Side-chain swaps in a minibinder against an Actinomyces DUF6457 protein

The starting design is a helical minibinder of 94 residues that lays its first helix across a largely nonpolar face of the target, a DUF6457 domain-containing protein from Actinomyces. All structures and outcomes here are computational predictions, and none comes from an assay.

Target: MAKEHADETEKMEQMRRWVCAVSTELQIDPGLLAAHEKELLALISTVAHGPSRPGAPMTAFLVGYAVASSGRDADDVITQVRELASSWS

Starting design: GSSDDDDLDELFDLLTALFFFLLGQNISKEDLEKVGEYLVKLAILMMDGDIEKAKETMEAIRAKVSNDKVKKILDAFEKAFEIFSEMKKEEEEG

Modelled complex:
């Protein structure tokens, strides 16, 4: 009666470790990804279930572009866009 | 679909969000002008779950951009999406 639920949780953790390893290999601040992981997931979920499902990845792209070009705090930009998506009708 | 499908969908959404966020942080304006339509196509393919056509689109973007860091991001995440595809096949067969 063993189930794969424990294996699925472990595979998710392995994937998160892989993404961290990729960030290290690319010399991207791994703390940046860890700090924004939850907010980015919430953003893409909000956009995909509200305004536009295929718009969700493009929203993440635009947030990254805005952060890099403006120097704004990533969490502030993410929050601003999530609020827009939540009020979209 | 079941709750297992929701967990894999959430993992895929996280991977996709991080990928596009990193691309946006590192792409030059010049390269964005070259590949903007390809990025939109890629976003659609990713959310449709068509990893094979998404891979083809990622390769087309890599061929057009000049920025080595963007090329490295594409290469690393192509591997990440291949790993995800293997995980999904095992889930469906198990």
């Amino acid at each position: 009666m063993a189930k794969e639920h424990a294996d699925e949780t472990e595979k998710m953790e392995q994937m998160r470790r892989w993404v961290c390893a990729v960030s290290t290999e690319l010399q991207i601040d791994p703390g940046l990804l860890a700090a924004h992981e939850k907010e980015l997931l919430a953003l893409i979920s909000t956009v995909a279930h509200g305004p536009s499902r295929p718009g969700a990845p493009m929203t993440a792209f635009l947030v990254g572009y805005a952060v890099a070009s403006s120097g704004r705090d990533a969490d502030d930009v993410i929050t601003q866009v999530r609020e827009l998506a939540s009020s979209w009708s | 679909g079941s709750s297992d499908d929701d967990d894999l969908d959430e993992l895929f959404d996280l991977l996709t969000a991080l990928f596009f966020f990193l691309l946006g942080q590192n792409i030059s304006k010049e390269d964005l002008e070259k590949v903007g339509e390809y990025l939109v196509k890629l976003a659609i393919l990713m959310m449709d779950g068509d990893i094979e056509k998404a891979k083809e689109t990622m390769e087309a973007i890599r061929a057009k951009v000049s920025n080595d860091k963007v090329k490295k991001i594409l290469d690393a995440f192509e591997k990440a999406f291949e790993i995800f595809s293997e995980m999904k096949k095992e889930e469906e067969e198990g």

On helix 1, binder Phe20 rests against target Pro57, Met58 and Phe61, and binder Phe21 against target Leu40, Val63 and Gly64. Helix 2 covers target Arg53, Pro54, Pro57, Met58, Phe61 and Tyr65, while helix 4 reaches target Trp18 and Leu26. Every swap is made in the binder, and each mutant is compared with the baseline, the best design so far.

Should A76I be adopted, the target is predicted to be held far more weakly. Ala76, on helix 4, touches target Leu26, but the mutant has no dependable placement on the target. The branched isoleucine may be too bulky here.

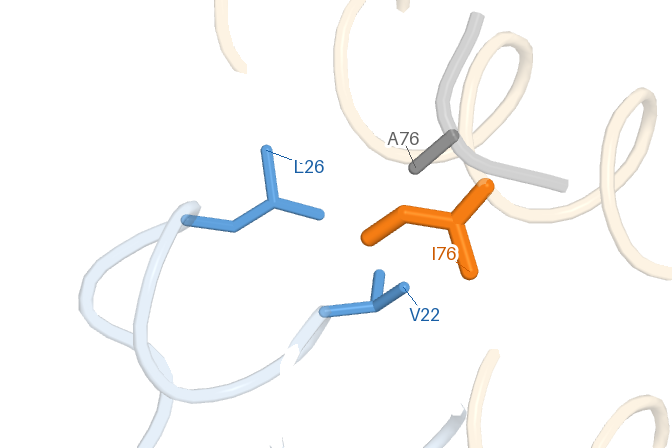
A76I overlaid on the earlier pose near target Val22 and Leu26, with the old side chain gray, the new one orange and target residues blue. Here and below, any dashes link polar atoms that lie close in one sampled model; the text follows the consensus of the predictions, so the two can differ.

With G24H, the modelled association deteriorates sharply. Gly24 forms a backbone-to-backbone hydrogen bond with target Tyr65, whereas the histidine mutant cannot be positioned reliably. So close an approach of two main chains probably leaves no room for a ring.

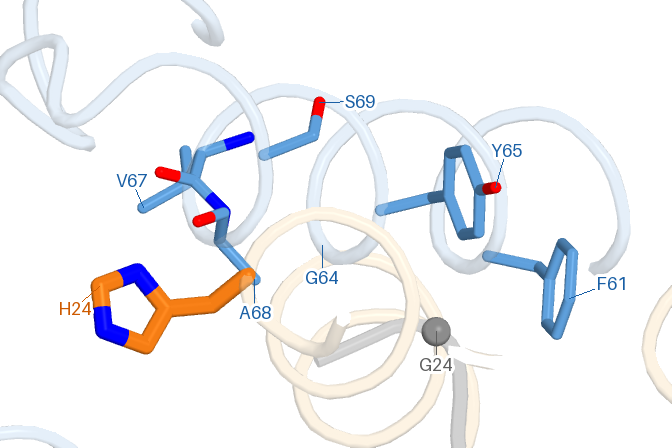
G24H overlaid on the earlier pose near target Phe61, Gly64 and Tyr65.

F21Y is predicted to make a much worse binder. Phe21 lies among target Leu40, Val63 and Gly64, and with tyrosine the binding mode becomes uncertain. The added hydroxyl would plausibly be crowded and lack a partner in this nonpolar pocket.

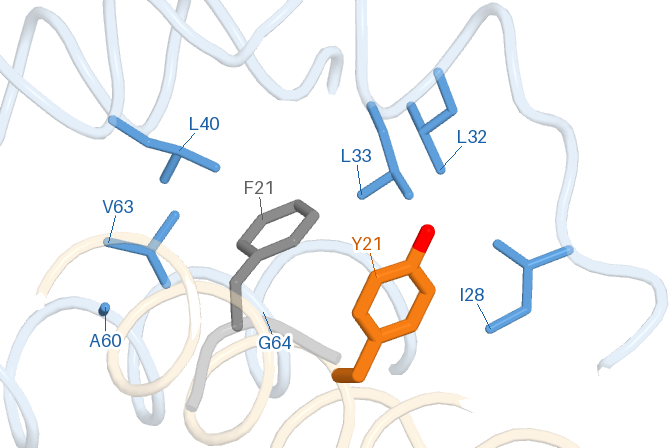
F21Y overlaid on the earlier pose near target Leu40, Val63 and Gly64.

Q25I, N26I and M47I together bring a predicted affinity gain. Gln25 touched only target Gly64, while Ile25 also reaches Ile28, Leu32 and Ala68. Binder Ile26 meets target Ile28, where asparagine had no lasting contact, and binder Ile47 keeps methionine's partners. The pose shifts, and binder Asp13 gains a salt bridge to target Arg53. Covering more nonpolar surface probably helps, although this mutant cannot apportion the credit. All three swaps enter the baseline.

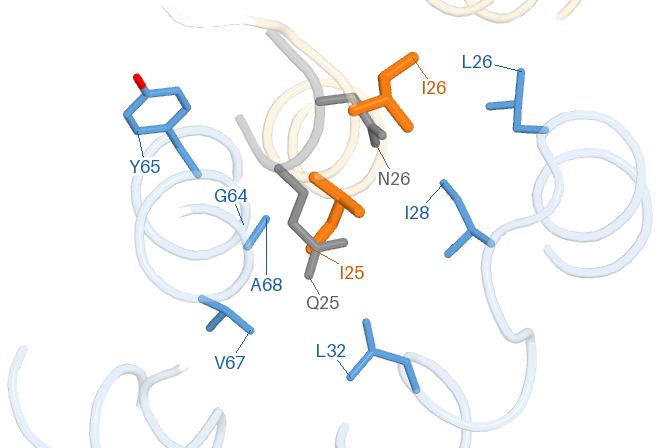
Q25I and N26I with target Ile28, Leu32, Gly64 and Ala68.

Should F20V and L39I be adopted, weaker binding is expected. Valine keeps target Pro57 and Phe61 but no longer reaches Met58, while binder Ile39 touches target Phe61 as leucine did. The smaller side chain at 20 may leave this patch underfilled, though either swap could be responsible.

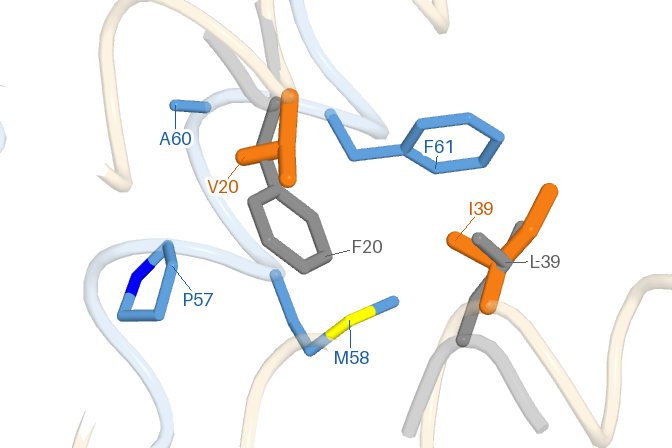
F20V and L39I with target Pro57, Met58 and Phe61.

With V40Y, A43W and I47Q, the predicted association weakens. Binder Trp43 hydrogen-bonds to the backbone of target Pro54, but gives up alanine's contact with Met58. Binder Tyr40 loses target Met58 too, and binder Gln47 leaves target Arg53, Pro54 and Pro57. One new bond apparently cannot repay so much lost packing by helix 2.

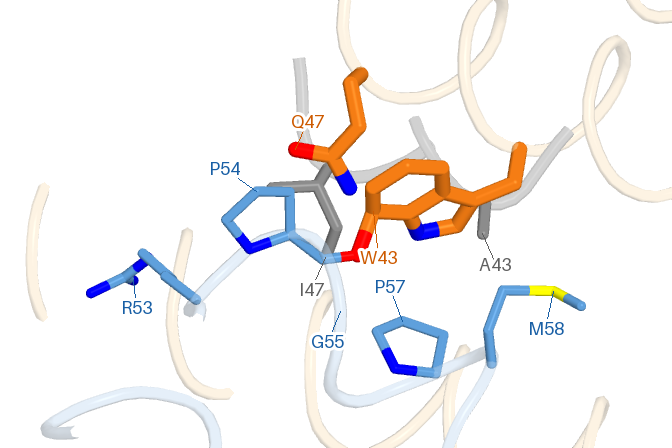
A43W and I47Q with target Arg53, Pro54, Pro57 and Met58.

F19I is modelled as a better binder. Phe19 lay against target Trp18 and Val22, whereas isoleucine only grazes Trp18. The contacts do not explain the gain. The swap is carried forward.

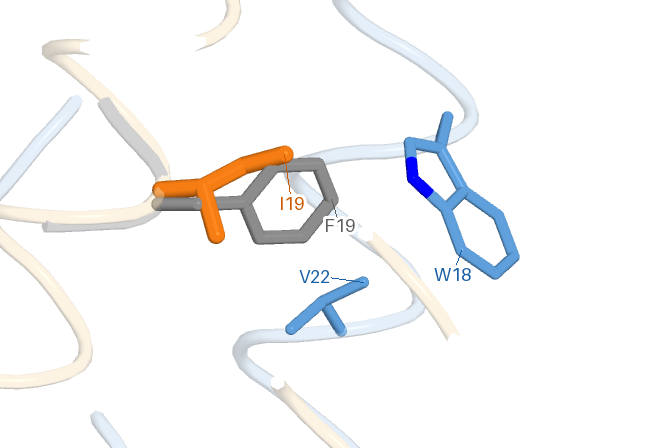
F19I with target Trp18 and Val22.

I25R with K69R brings a large predicted loss of affinity. Arg25 touches target Gly64 and Val67 but gives up Ile28 and Ala68, placing a charge on a nonpolar patch. On helix 4, Arg69 loses lysine's packing and backbone hydrogen bond with target Leu26. Both changes could contribute.

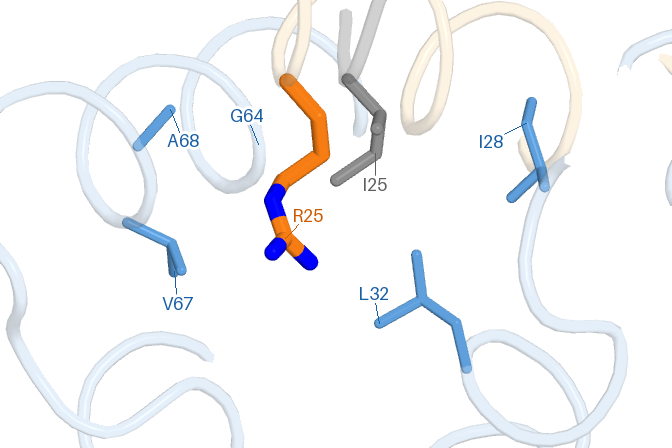
I25R with target Ile28, Gly64, Val67 and Ala68.

Should L23Q and K69R be adopted, the target is expected to be held about equally tightly. Gln23 still lies against target Phe61, and here Arg69 preserves both of lysine's interactions with target Leu26. Arginine at 69 thus seems tolerable, which points toward Arg25 as the main liability in the previous mutant. The baseline is unchanged.

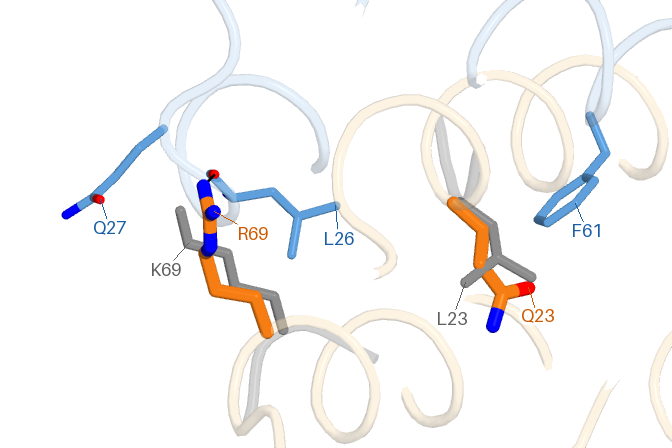
K69R and L23Q with target Leu26 and Phe61.

With I25Q, the computed association deteriorates. Restoring glutamine drops the contacts with target Ile28 and Ala68, leaving only Gly64. This single reversion shows the value of Ile25, presumably as a nonpolar bridge between those residues.

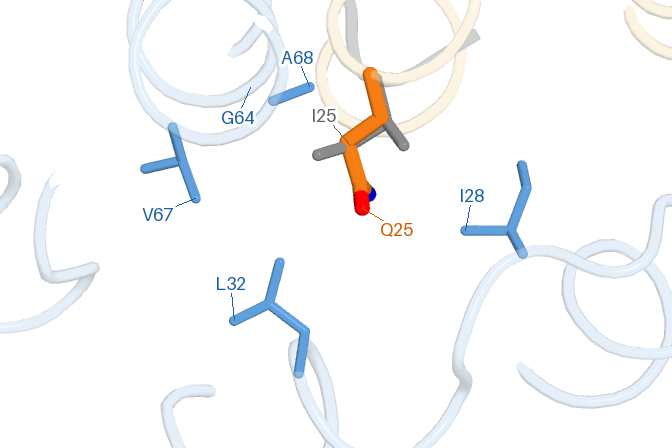
I25Q with target Ile28, Gly64 and Ala68.

L22N is predicted to give a far poorer binder. Leu22 spans target Val22 and Ile28, while asparagine keeps only Ile28, and binder Ile25 also slips off target Ile28 and Ala68. A short polar amide probably cannot support this hydrophobic cluster.

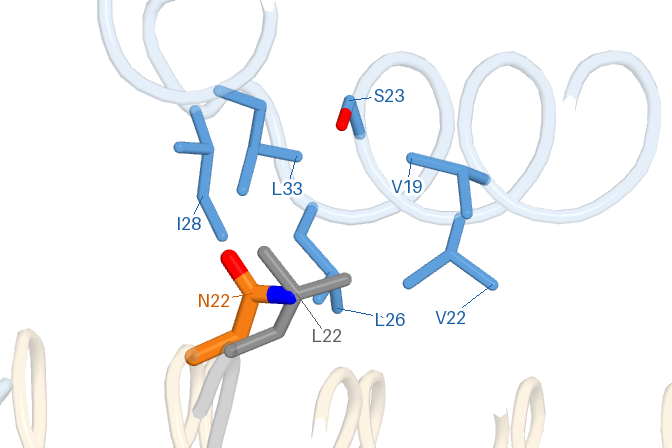
L22N with target Val22 and Ile28.

L11N, I25R and F77L come with a predicted drop in affinity. Leu11 rested on target Lys11 and Met15, whereas asparagine only skims Met12 and Met15. Binder Arg25 again loses target Ile28 and Ala68, though it touches Leu32, Gly64 and Val67. Neither residue at binder position 77 has a persistent target contact. The lost nonpolar contacts at 11 and 25 are the likelier causes.

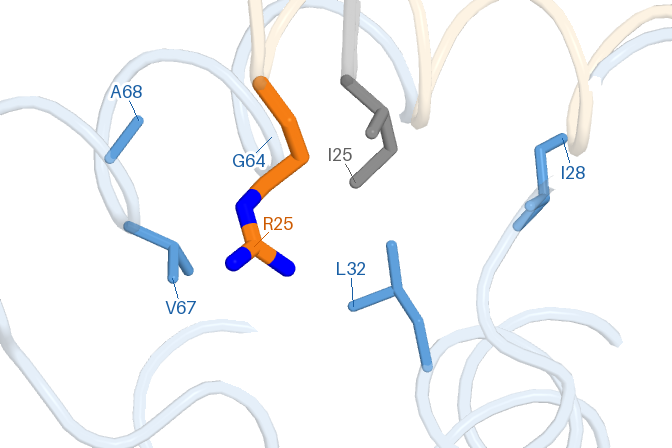
I25R with target Ile28, Leu32, Gly64, Val67 and Ala68.

Should L23V and M87Q be adopted, a looser hold on the target is predicted. Val23 retains target Phe61, but Gln87, on helix 4, loses methionine's contact with target Lys11. That loss may matter, as may valine's weaker preference for helices, and the two cannot be separated.

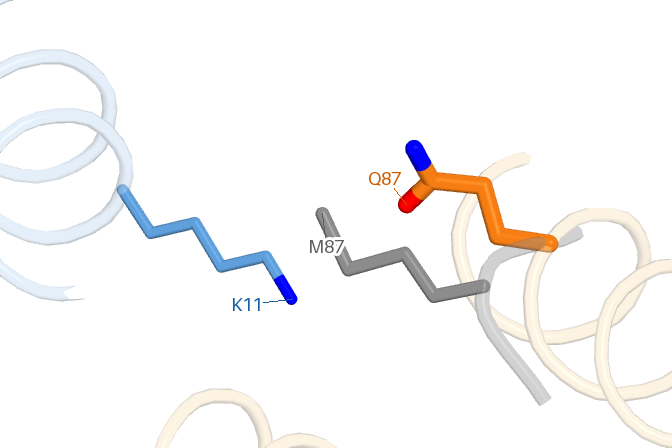
M87Q with target Lys11.

With L22F, the modelled association declines. The ring keeps target Val22 and Ile28 and adds Val19, but binder Phe21 loses target Leu33. Extra bulk may disturb the neighbouring fit, so the site seems to select for size as well as hydrophobicity.

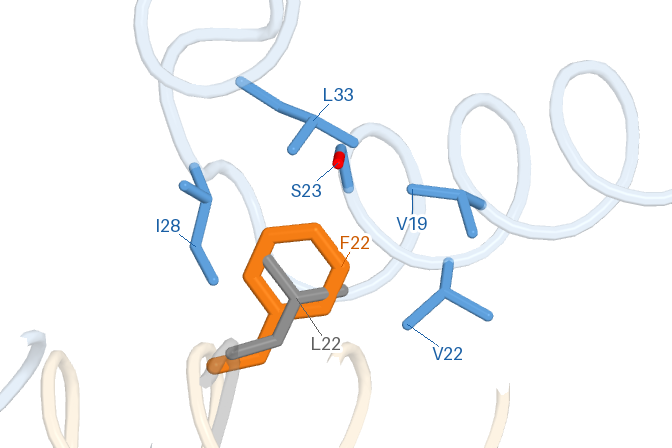
L22F with target Val19, Val22, Ile28 and Leu33.

L23K is computed to be a much worse binder. Leu23 touches target Phe61, and the lysine mutant settles into no trustworthy arrangement. Since glutamine was tolerated here alongside K69R, the charge is a likelier problem than polarity alone.

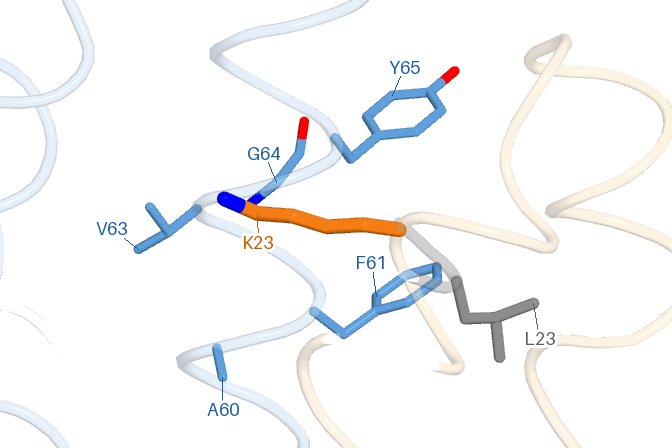
L23K overlaid on the earlier pose near target Phe61 and Tyr65.

A17S with A43S brings a predicted gain in affinity. Ser17 keeps alanine's contacts with target Ile44 and Pro57. Binder Ser43 stays against target Pro57 and adds hydrogen bonds to the backbone of Pro54 and Met58, while binder Leu39 now reaches target Met58. A hydroxyl may satisfy the backbone without displacing its neighbours, although neither serine is tested alone. Both are kept.

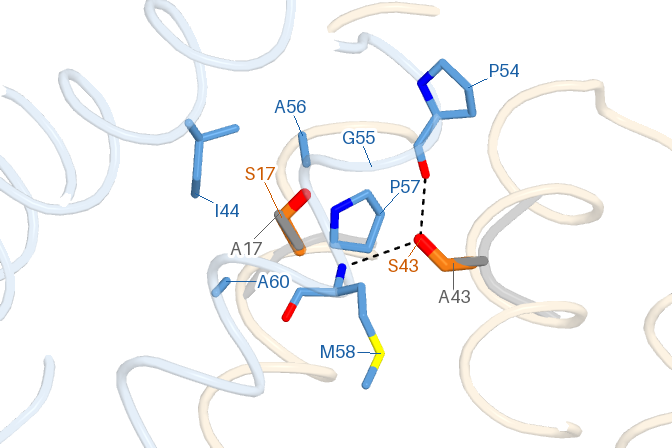
A43S and A17S with target Ile44, Pro54, Pro57 and Met58.

This last mutant is the best overall and is predicted to bind far better than the starting design, with a confidently modelled interface. It carries A17S, F19I, Q25I, N26I, A43S and M47I.

Final design: GSSDDDDLDELFDLLTSLIFFLLGIIISKEDLEKVGEYLVKLSILMIDGDIEKAKETMEAIRAKVSNDKVKKILDAFEKAFEIFSEMKKEEEEG

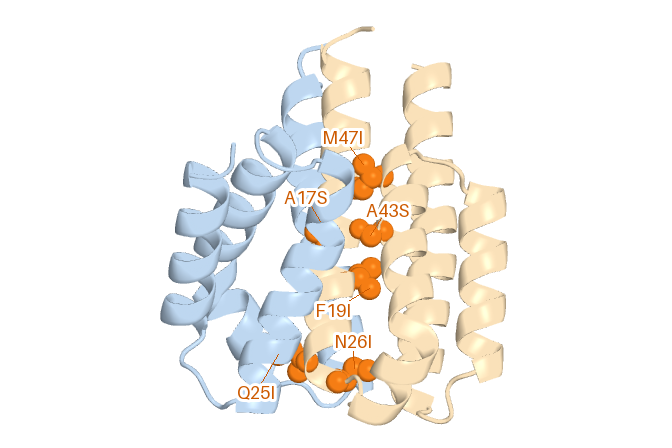
The whole final complex, with the target pale blue, the binder pale orange and side chains that differ from the start as orange spheres.

The predictions favor a closely fitted nonpolar stretch on binder helix 1: Phe21 in the pocket by target Leu40, Val63 and Gly64, Leu22 across target Val22 and Ile28, and Ile25 between target Ile28 and Ala68. Binder position 24 does best as glycine against the backbone of target Tyr65, and position 76 as alanine. Evidence from combined swaps favors Phe20 over target Pro57 and Phe61, nonpolar residues at binder positions 11, 26, 40 and 47, and serines at 17 and 43, the latter bonding to the target backbone. Isoleucine is preferred to phenylalanine at 19, for unclear reasons. The predictions argue against large side chains at 24 and 76, a hydroxyl on the ring at 21, asparagine or phenylalanine at 22, lysine at 23, and polar or charged residues at 25.